User: A phenylalanine on a loop sits beside a largely hydrophobic helix in my target, a response regulator from Porphyromonas levii. What does a minibinder need at that site?

The target sequence: MYRSIIIGNSFSKALMLKEKIMAMNTDLQRPEINKSTTQGDKLALLSGYDIAFIYLDGENAFGLLQQLPAERNFEVIFISEKFQLDYAIKALKLSVADYITTPIKNTDLEKAINKSIEIIKLKRHKKLPFYNNTKSLPPPTQNI

The starting binder: MISEEEREFFEVLLDHFRKGKVNQRIIIKADEAAKEKGKEISVKDLLKYIAKAFKEGIPNEEIIERLEKFLKQ

A model of the two together, with the target as the first chain:
Amino acid sequence: MYRSIIIGNSFSKALMLKEKIMAMNTDLQRPEINKSTTQGDKLALLSGYDIAFIYLDGENAFGLLQQLPAERNFEVIFISEKFQLDYAIKALKLSVADYITTPIKNTDLEKAINKSIEIIKLKRHKKLPFYNNTKSLPPPTQNI
Amino acid sequence: MISEEEREFFEVLLDHFRKGKVNQRIIIKADEAAKEKGKEISVKDLLKYIAKAFKEGIPNEEIIERLEKFLKQ
Repeated sequence: MYRSIIIGNSFSKALMLKEKIMAMNTDLQRPEINKSTTQGDKLALLSGYDIAFIYLDGENAFGLLQQLPAERNFEVIFISEKFQLDYAIKALKLSVADYITTPIKNTDLEKAINKSIEIIKLKRHKKLPFYNNTKSLPPPTQNI
Repeated sequence: MISEEEREFFEVLLDHFRKGKVNQRIIIKADEAAKEKGKEISVKDLLKYIAKAFKEGIPNEEIIERLEKFLKQ
């Protein structure tokens, strides 16, 4: 099971997304909602999760996007009320797993979640020495 | 004449095609958004081409060449 967090300016939108995710048959645990109103170190908070859903509408999202590194230990899904090219550019530059517009379709949300999990699985497999080095050290007595 | 924002989008997209890290859903959304009134026809045609070409499995090298030619203008 994977841990996820929802970041946004509207608690009611975040709650609706959480309920939508809980109604799906996915490998996510119950999403947490960031209730903090402070502009503290959200990167440290997000690093405790596997997937972050970030609503891009509002001033708090832009500050977070400036601090978000391209290489990180969690996957990101952007959500906005309408497609904006500057958000798409940031999504590409930050290698986010997906960018969804509202109203959120269940199929789009499910695909975004499954893609995020697939990326997480691939990254974890590549980091394991056993999987990354199936042809480990050279054979000590290989004769050709 | 395309906007600086549109040029930046295509430059980032080109970089991602070169790295094999293209996000299909962002391309599809960009193509849908470009059908709005006021976009230059060359931008609309390029996005339509890329969206279709990527969906149909056209080799990245061909898409890269088209992007490079467009951005040289």

Model: Every structure and binding outcome here is a computational prediction, not a measurement. The binder's first helix lies along target Leu85, Ile89, Leu92 and Lys93, while its second reaches target Phe83, Asp98 and Asp108. Each step makes substitutions in the current lead, the best binder so far.

User: Briefly: E8T, F9Y, L13A and K29F, and binding?

Model: Binder Glu8 forms a salt bridge with target Lys93, Phe9 sits on the hydrophobic helix, Leu13 grazes target Leu92, and Lys29 rests on target Phe83. Predicted binding is badly impaired, with no reliable placement on the target. Losing the salt bridge or burying a hydroxyl could be responsible, but no substitution is isolated.

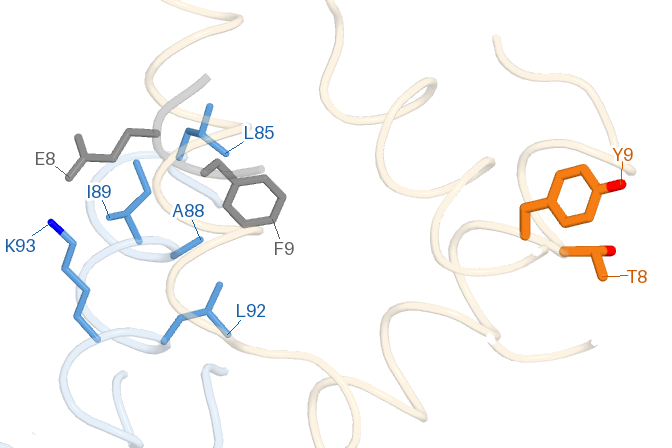
F9Y and E8T near target Leu85, Ile89, Leu92 and Lys93, overlaid on the earlier pose, with old side chains gray, new ones orange and target residues blue. These views use one predicted model apiece and draw its polar contacts as dashes; only those that persist from model to model count as bonds in the text.

User: Is complex formation favoured or disfavoured by F9E?

Model: Binder Phe9 nestles among target Leu85, Ala88, Ile89 and Leu92. Formation is predicted to be strongly disfavoured, and no convincing complex emerges. Glutamate probably pays heavily to shed its water against these nonpolar side chains, while covering less of them than the ring.

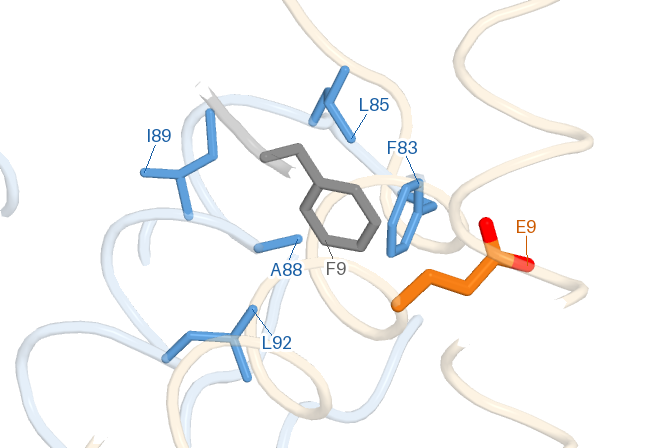
F9E among target Leu85, Ala88, Ile89 and Leu92, overlaid on the earlier pose.

User: Does I26W give better affinity than the current lead has?

Model: Ile26, on the binder's second helix, contacts target Ala91 and Leu92. No, predicted affinity is far poorer, and the binder's position becomes uncertain. Tryptophan is hydrophobic too, so its bulk is the likely problem.

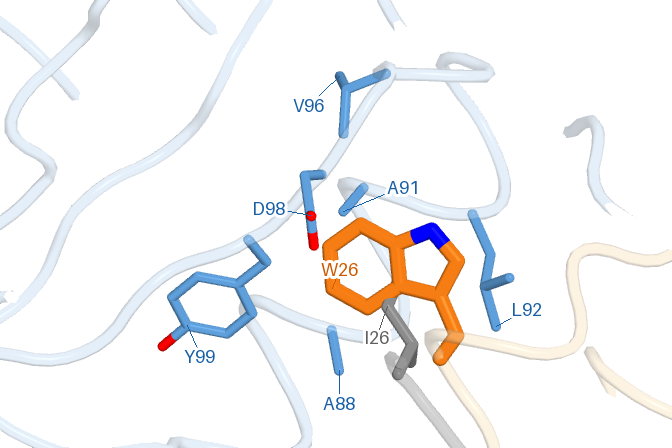
I26W beside target Ala91, Leu92 and Tyr99.

User: Assume E5Q, E8D, L13Y and R25K are introduced. Is binding predicted to drop?

Model: Binder Glu5 meets target Leu85 and Asp86, and Leu13 skims target Leu92. Binder Glu8 pairs with target Lys93, and Arg25 with target Asp98 and Asp108. Yes, it is predicted to drop steeply, leaving no dependable arrangement. Aspartate shortens one salt-bridge partner, and lysine lacks arginine's broad, forked tip, so keeping the charges may not suffice. The other two substitutions could also contribute.

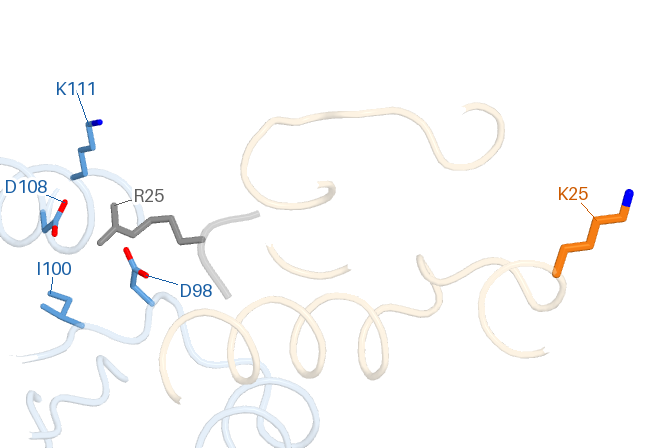
R25K near target Asp98, Asp108 and Lys111, overlaid on the earlier pose.

User: Judge the E6M variant: does binding drop?

Model: Glu6, on the binder's first helix, lies against target Leu85. Yes, modelled binding drops. Methionine lies against the same leucine, so the contacts don't explain the loss.

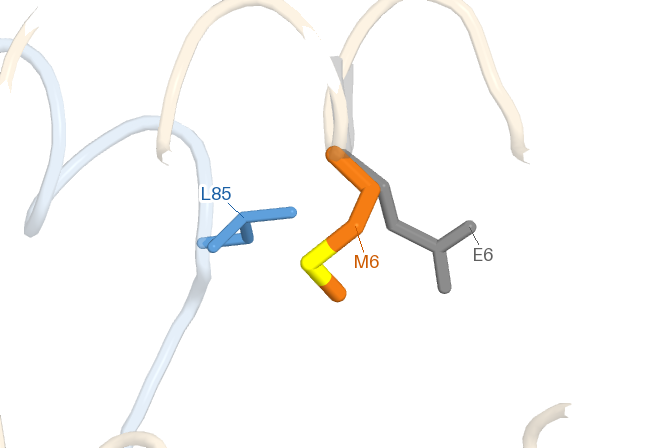
E6M beside target Leu85.

User: Does E6D sacrifice binding strength?

Model: This shortens that same glutamate beside target Leu85. No, predicted strength improves, and E6D enters the current lead. Binder Asp6 only brushes the leucine. Elsewhere, binder Arg25 gains contact with target Ile100 and loses a close approach to the positive target Lys111, while binder Phe9 loses target Ala88. The benefit may come from a small resettling of the interface.

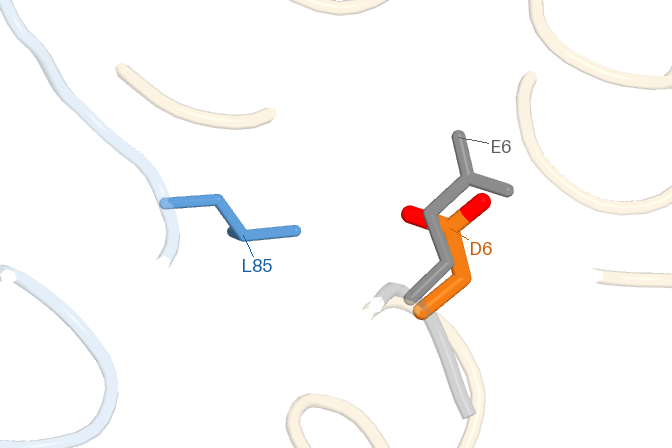
E6D beside target Leu85.

User: Briefly: E8D, F9L, V12L and L13F, and binding?

Model: These first-helix positions together cover target Leu85, Ile89, Leu92 and Lys93, with binder Val12 against the last two. Computed binding is severely impaired, and no clear docking remains. Shrinking two side chains and enlarging two others plausibly spoils the fit, although each keeps its chemical class.

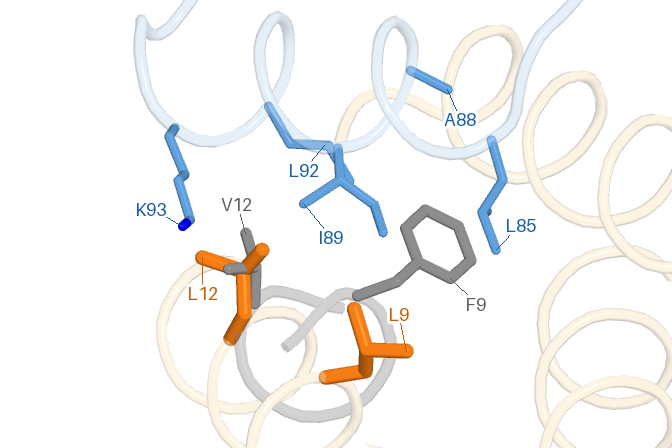
F9L and V12L near target Leu85, Ile89, Leu92 and Lys93.

User: Is complex formation favoured or disfavoured by E5Q, E8R, F9P and K39R?

Model: Binder Glu5 touches target Leu85, as loop residue Lys39 faintly does. Binder Glu8 holds its salt bridge and Phe9 its hydrophobic patch. Formation is heavily disfavoured in the prediction, with no trustworthy complex. Proline removes the ring and tends to break helices, and arginine could repel target Lys93, but their effects can't be separated.

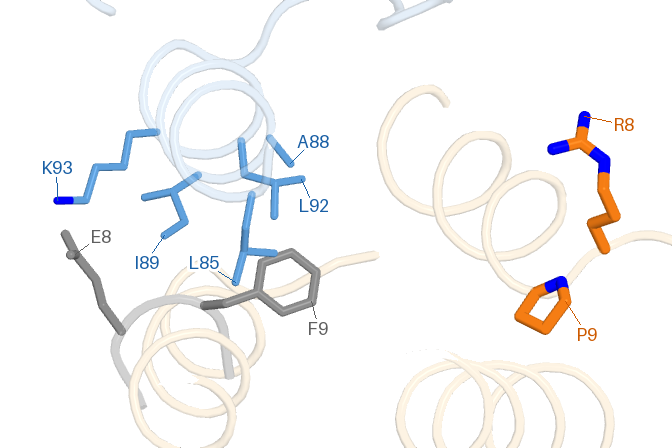
E8R and F9P near target Ile89, Leu92 and Lys93, overlaid on the earlier pose.

User: Does K29E give better affinity than the current lead has?

Model: Lys29, on the binder's second helix, leans on target Phe83. No, predicted affinity is about equal, so lysine stays. Glutamate leans on the same ring, suggesting that the side chain's carbon stem matters more here than its charge.

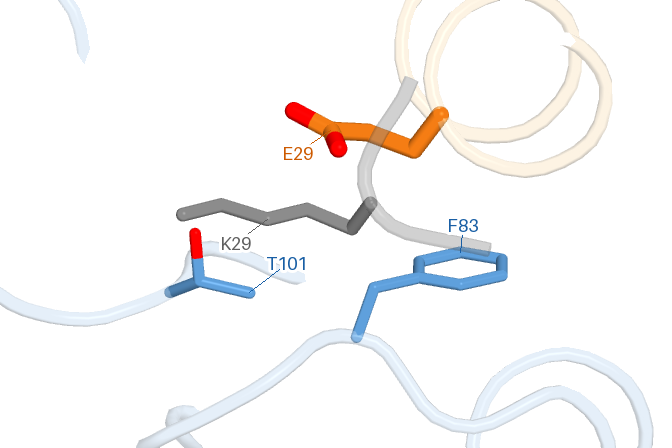
K29E near target Phe83 and Thr101.

User: Assume E5D, N23E, I26V and A33H are introduced. Is binding predicted to drop?

Model: Binder Glu5 contacts target Leu85, loop residue Asn23 skirts target Asp98, Ile26 meets target Leu92 and Tyr99, and Ala33 meets target Phe83. Yes, a large drop is predicted. Binder Asp5 makes only glancing contact and Val26 loses target Tyr99, while Glu23 reaches target Leu92 and His33 keeps target Phe83. Thinner packing, or an added acid near target Asp98, may account for it.

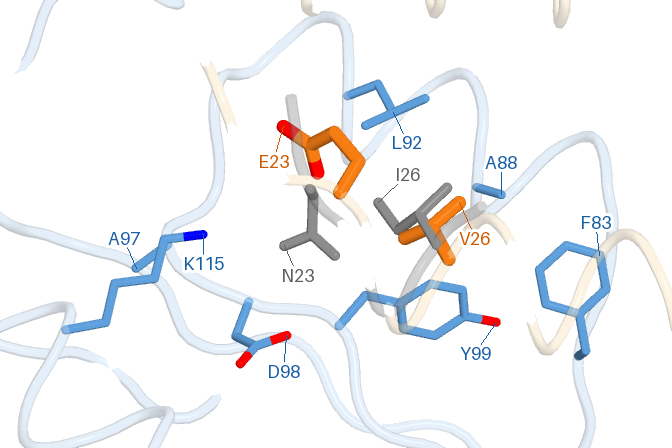
I26V and N23E near target Leu92, Asp98 and Tyr99.

User: Judge the variant with D6N, F9L, H16S and I26E: does binding drop?

Model: Binder Asp6 grazes target Leu85. Binder Phe9, His16 and Ile26 surround target Leu92, with the histidine hydrogen-bonding to its backbone. Yes, computed binding falls sharply, and the binder finds no settled position. Serine may be too short for that bond, and glutamate puts a charge on a nonpolar surface, though neither is tested alone.

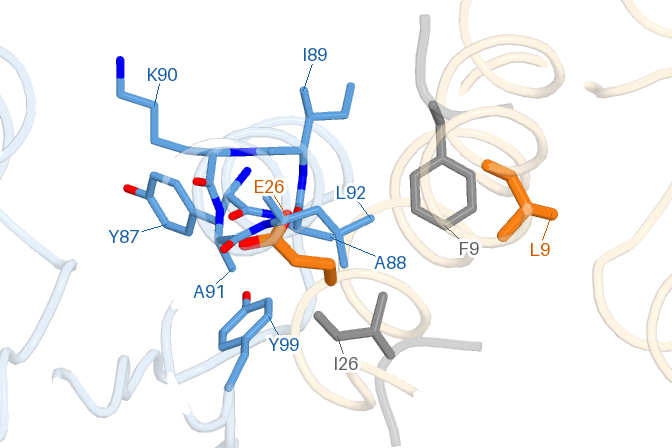
F9L and I26E near target Ile89, Leu92 and Tyr99, overlaid on the earlier pose.

User: Does A33Q sacrifice binding strength?

Model: Ala33, on the binder's second helix, touches target Phe83. No, predicted strength improves, and A33Q joins E6D in the current lead. Glutamine keeps that contact and adds a hydrogen bond to the phenylalanine's backbone. Loops often leave backbone groups available, and reaching one probably explains the gain.

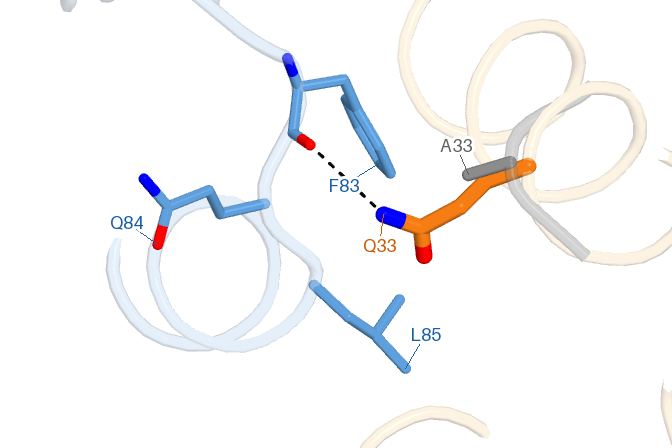
A33Q beside target Phe83, Gln84 and Leu85.

User: Briefly: V12Y and binding?

Model: Binder Val12 sits against target Leu92 and Lys93. Predicted binding is greatly impaired, with no credible docking. The two helices probably approach too closely here to admit a tyrosine ring.

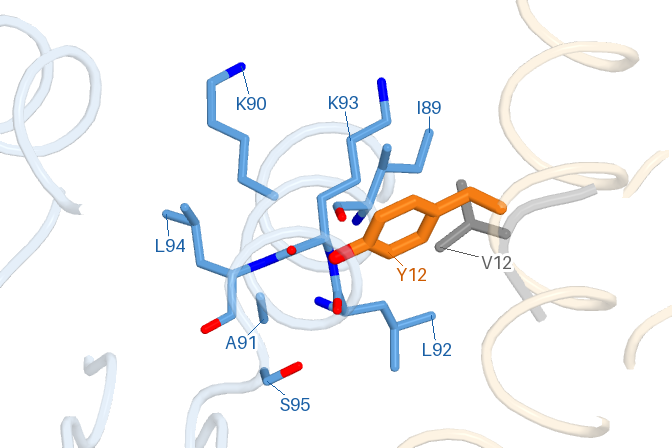
V12Y near target Ile89, Leu92 and Lys93, overlaid on the earlier pose.

User: Is complex formation favoured or disfavoured by F10Y?

Model: Phe10, on the binder's first helix, has no consistent target contact. Formation is predicted to be strongly disfavoured. The binder shifts: its Phe9 and His16 gain contacts with target Lys93, and His16 with target Ser95, but Glu5 leaves target Leu85 and Glu8 leaves target Ile89. The added hydroxyl may disturb the binder's own packing and so alter the face it presents.

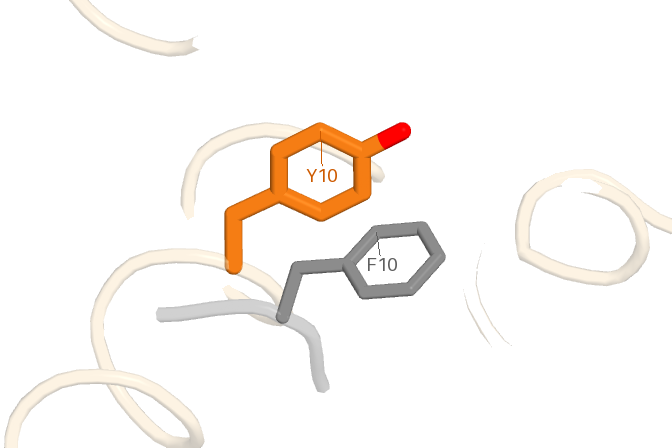
F10Y with the old binder overlaid on the new pose and no target residue close enough to draw.

User: Do L13Y, R25Y, K29M and Q33Y give better affinity than the current lead has?

Model: Binder Leu13 brushes target Leu92, Arg25 bridges target Asp98 and Asp108, and Lys29 and Gln33 contact target Phe83. No, expected affinity is much poorer, and no well-defined complex forms. Tyrosine cannot replace arginine's salt bridges and may miss glutamine's backbone bond, both plausible costs.

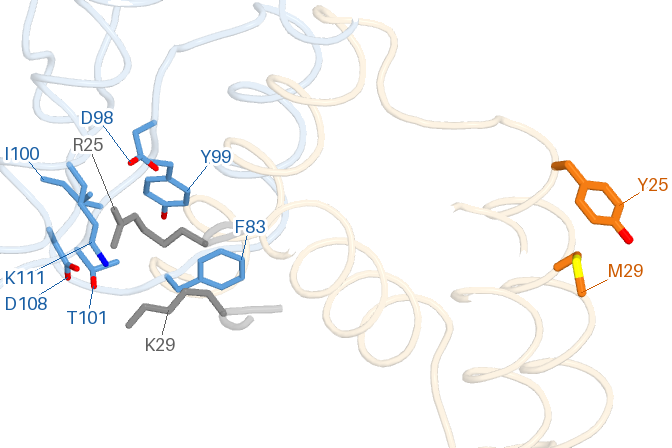
R25Y and K29M near target Phe83, Asp98 and Asp108, overlaid on the earlier pose.

User: Assume G20V, K21L, I26W and K29I are introduced. Is binding predicted to drop?

Model: Binder loop residues Gly20 and Lys21 lightly touch target Pro140, Ile26 meets target Leu92 and Tyr99, and Lys29 meets target Phe83. Yes, it is predicted to plunge, with no reliable placement. I26W is damaging by itself in the starting binder, making it the main suspect, though replacing glycine could also strain the loop.

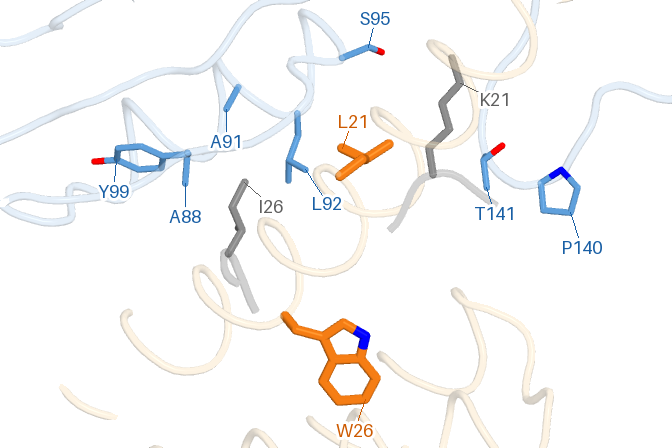
I26W and K21L near target Leu92, Ser95, Tyr99 and Pro140, overlaid on the earlier pose.

User: Judge the variant with V12A, H16Q, N23H and I58V: does binding drop?

Model: Binder Val12 contacts target Leu92 and Lys93, His16 bonds to that leucine's backbone, and Asn23 now hydrogen-bonds to target Asp98. Binder loop residue Ile58 has no lasting target contact. No, predicted binding climbs, and all four enter the current lead.

Binder Gln16 keeps the backbone bond and adds a hydrogen bond to target Ser95. Binder Ala12, Leu13 and His23 all rest on target Leu92, and Phe9 regains target Ala88. The extra bond and closer enclosure of the leucine may outweigh the lost contacts, but no single substitution can take the credit.

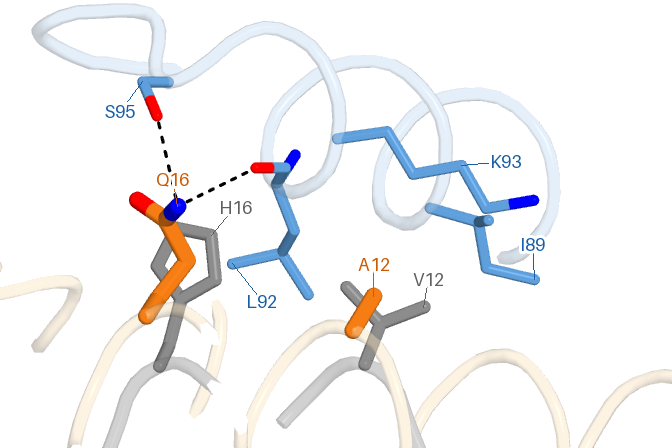
H16Q and V12A near target Ile89, Leu92, Lys93 and Ser95.

User: Which design is best overall, and what does this target want?

Model: The best carries E6D, V12A, H16Q, N23H, A33Q and I58V. It is predicted to bind far better than the start, with a confidently modelled interface.

Its sequence: MISEEDREFFEALLDQFRKGKVHQRIIIKADEQAKEKGKEISVKDLLKYIAKAFKEGVPNEEIIERLEKFLKQ

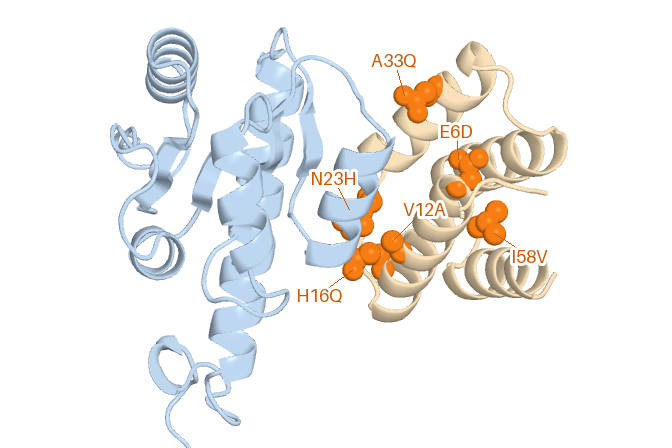
The final complex, with the target pale blue, the binder pale orange and side chains that differ from the start as orange spheres.

The predictions favour a closely fitted hydrophobic centre around target Leu92: an aromatic ring at binder Phe9, a branched aliphatic side chain at Ile26 and a small one at position 12, flanked by Leu13 and His23. Around that centre, they favour keeping binder Glu8 opposite target Lys93, and binder Arg25 between target Asp98 and Asp108. Glutamine suits binder position 16, where it reaches target Ser95 and the Leu92 backbone, and position 33, where it reaches the backbone of target Phe83. Binder position 6 prefers aspartate to glutamate or methionine, while position 29 accepts lysine or glutamate.

They argue against a negative charge at binder position 9, large rings at 12 or 26, and tyrosine at 10, even though that position makes no consistent contact with the target.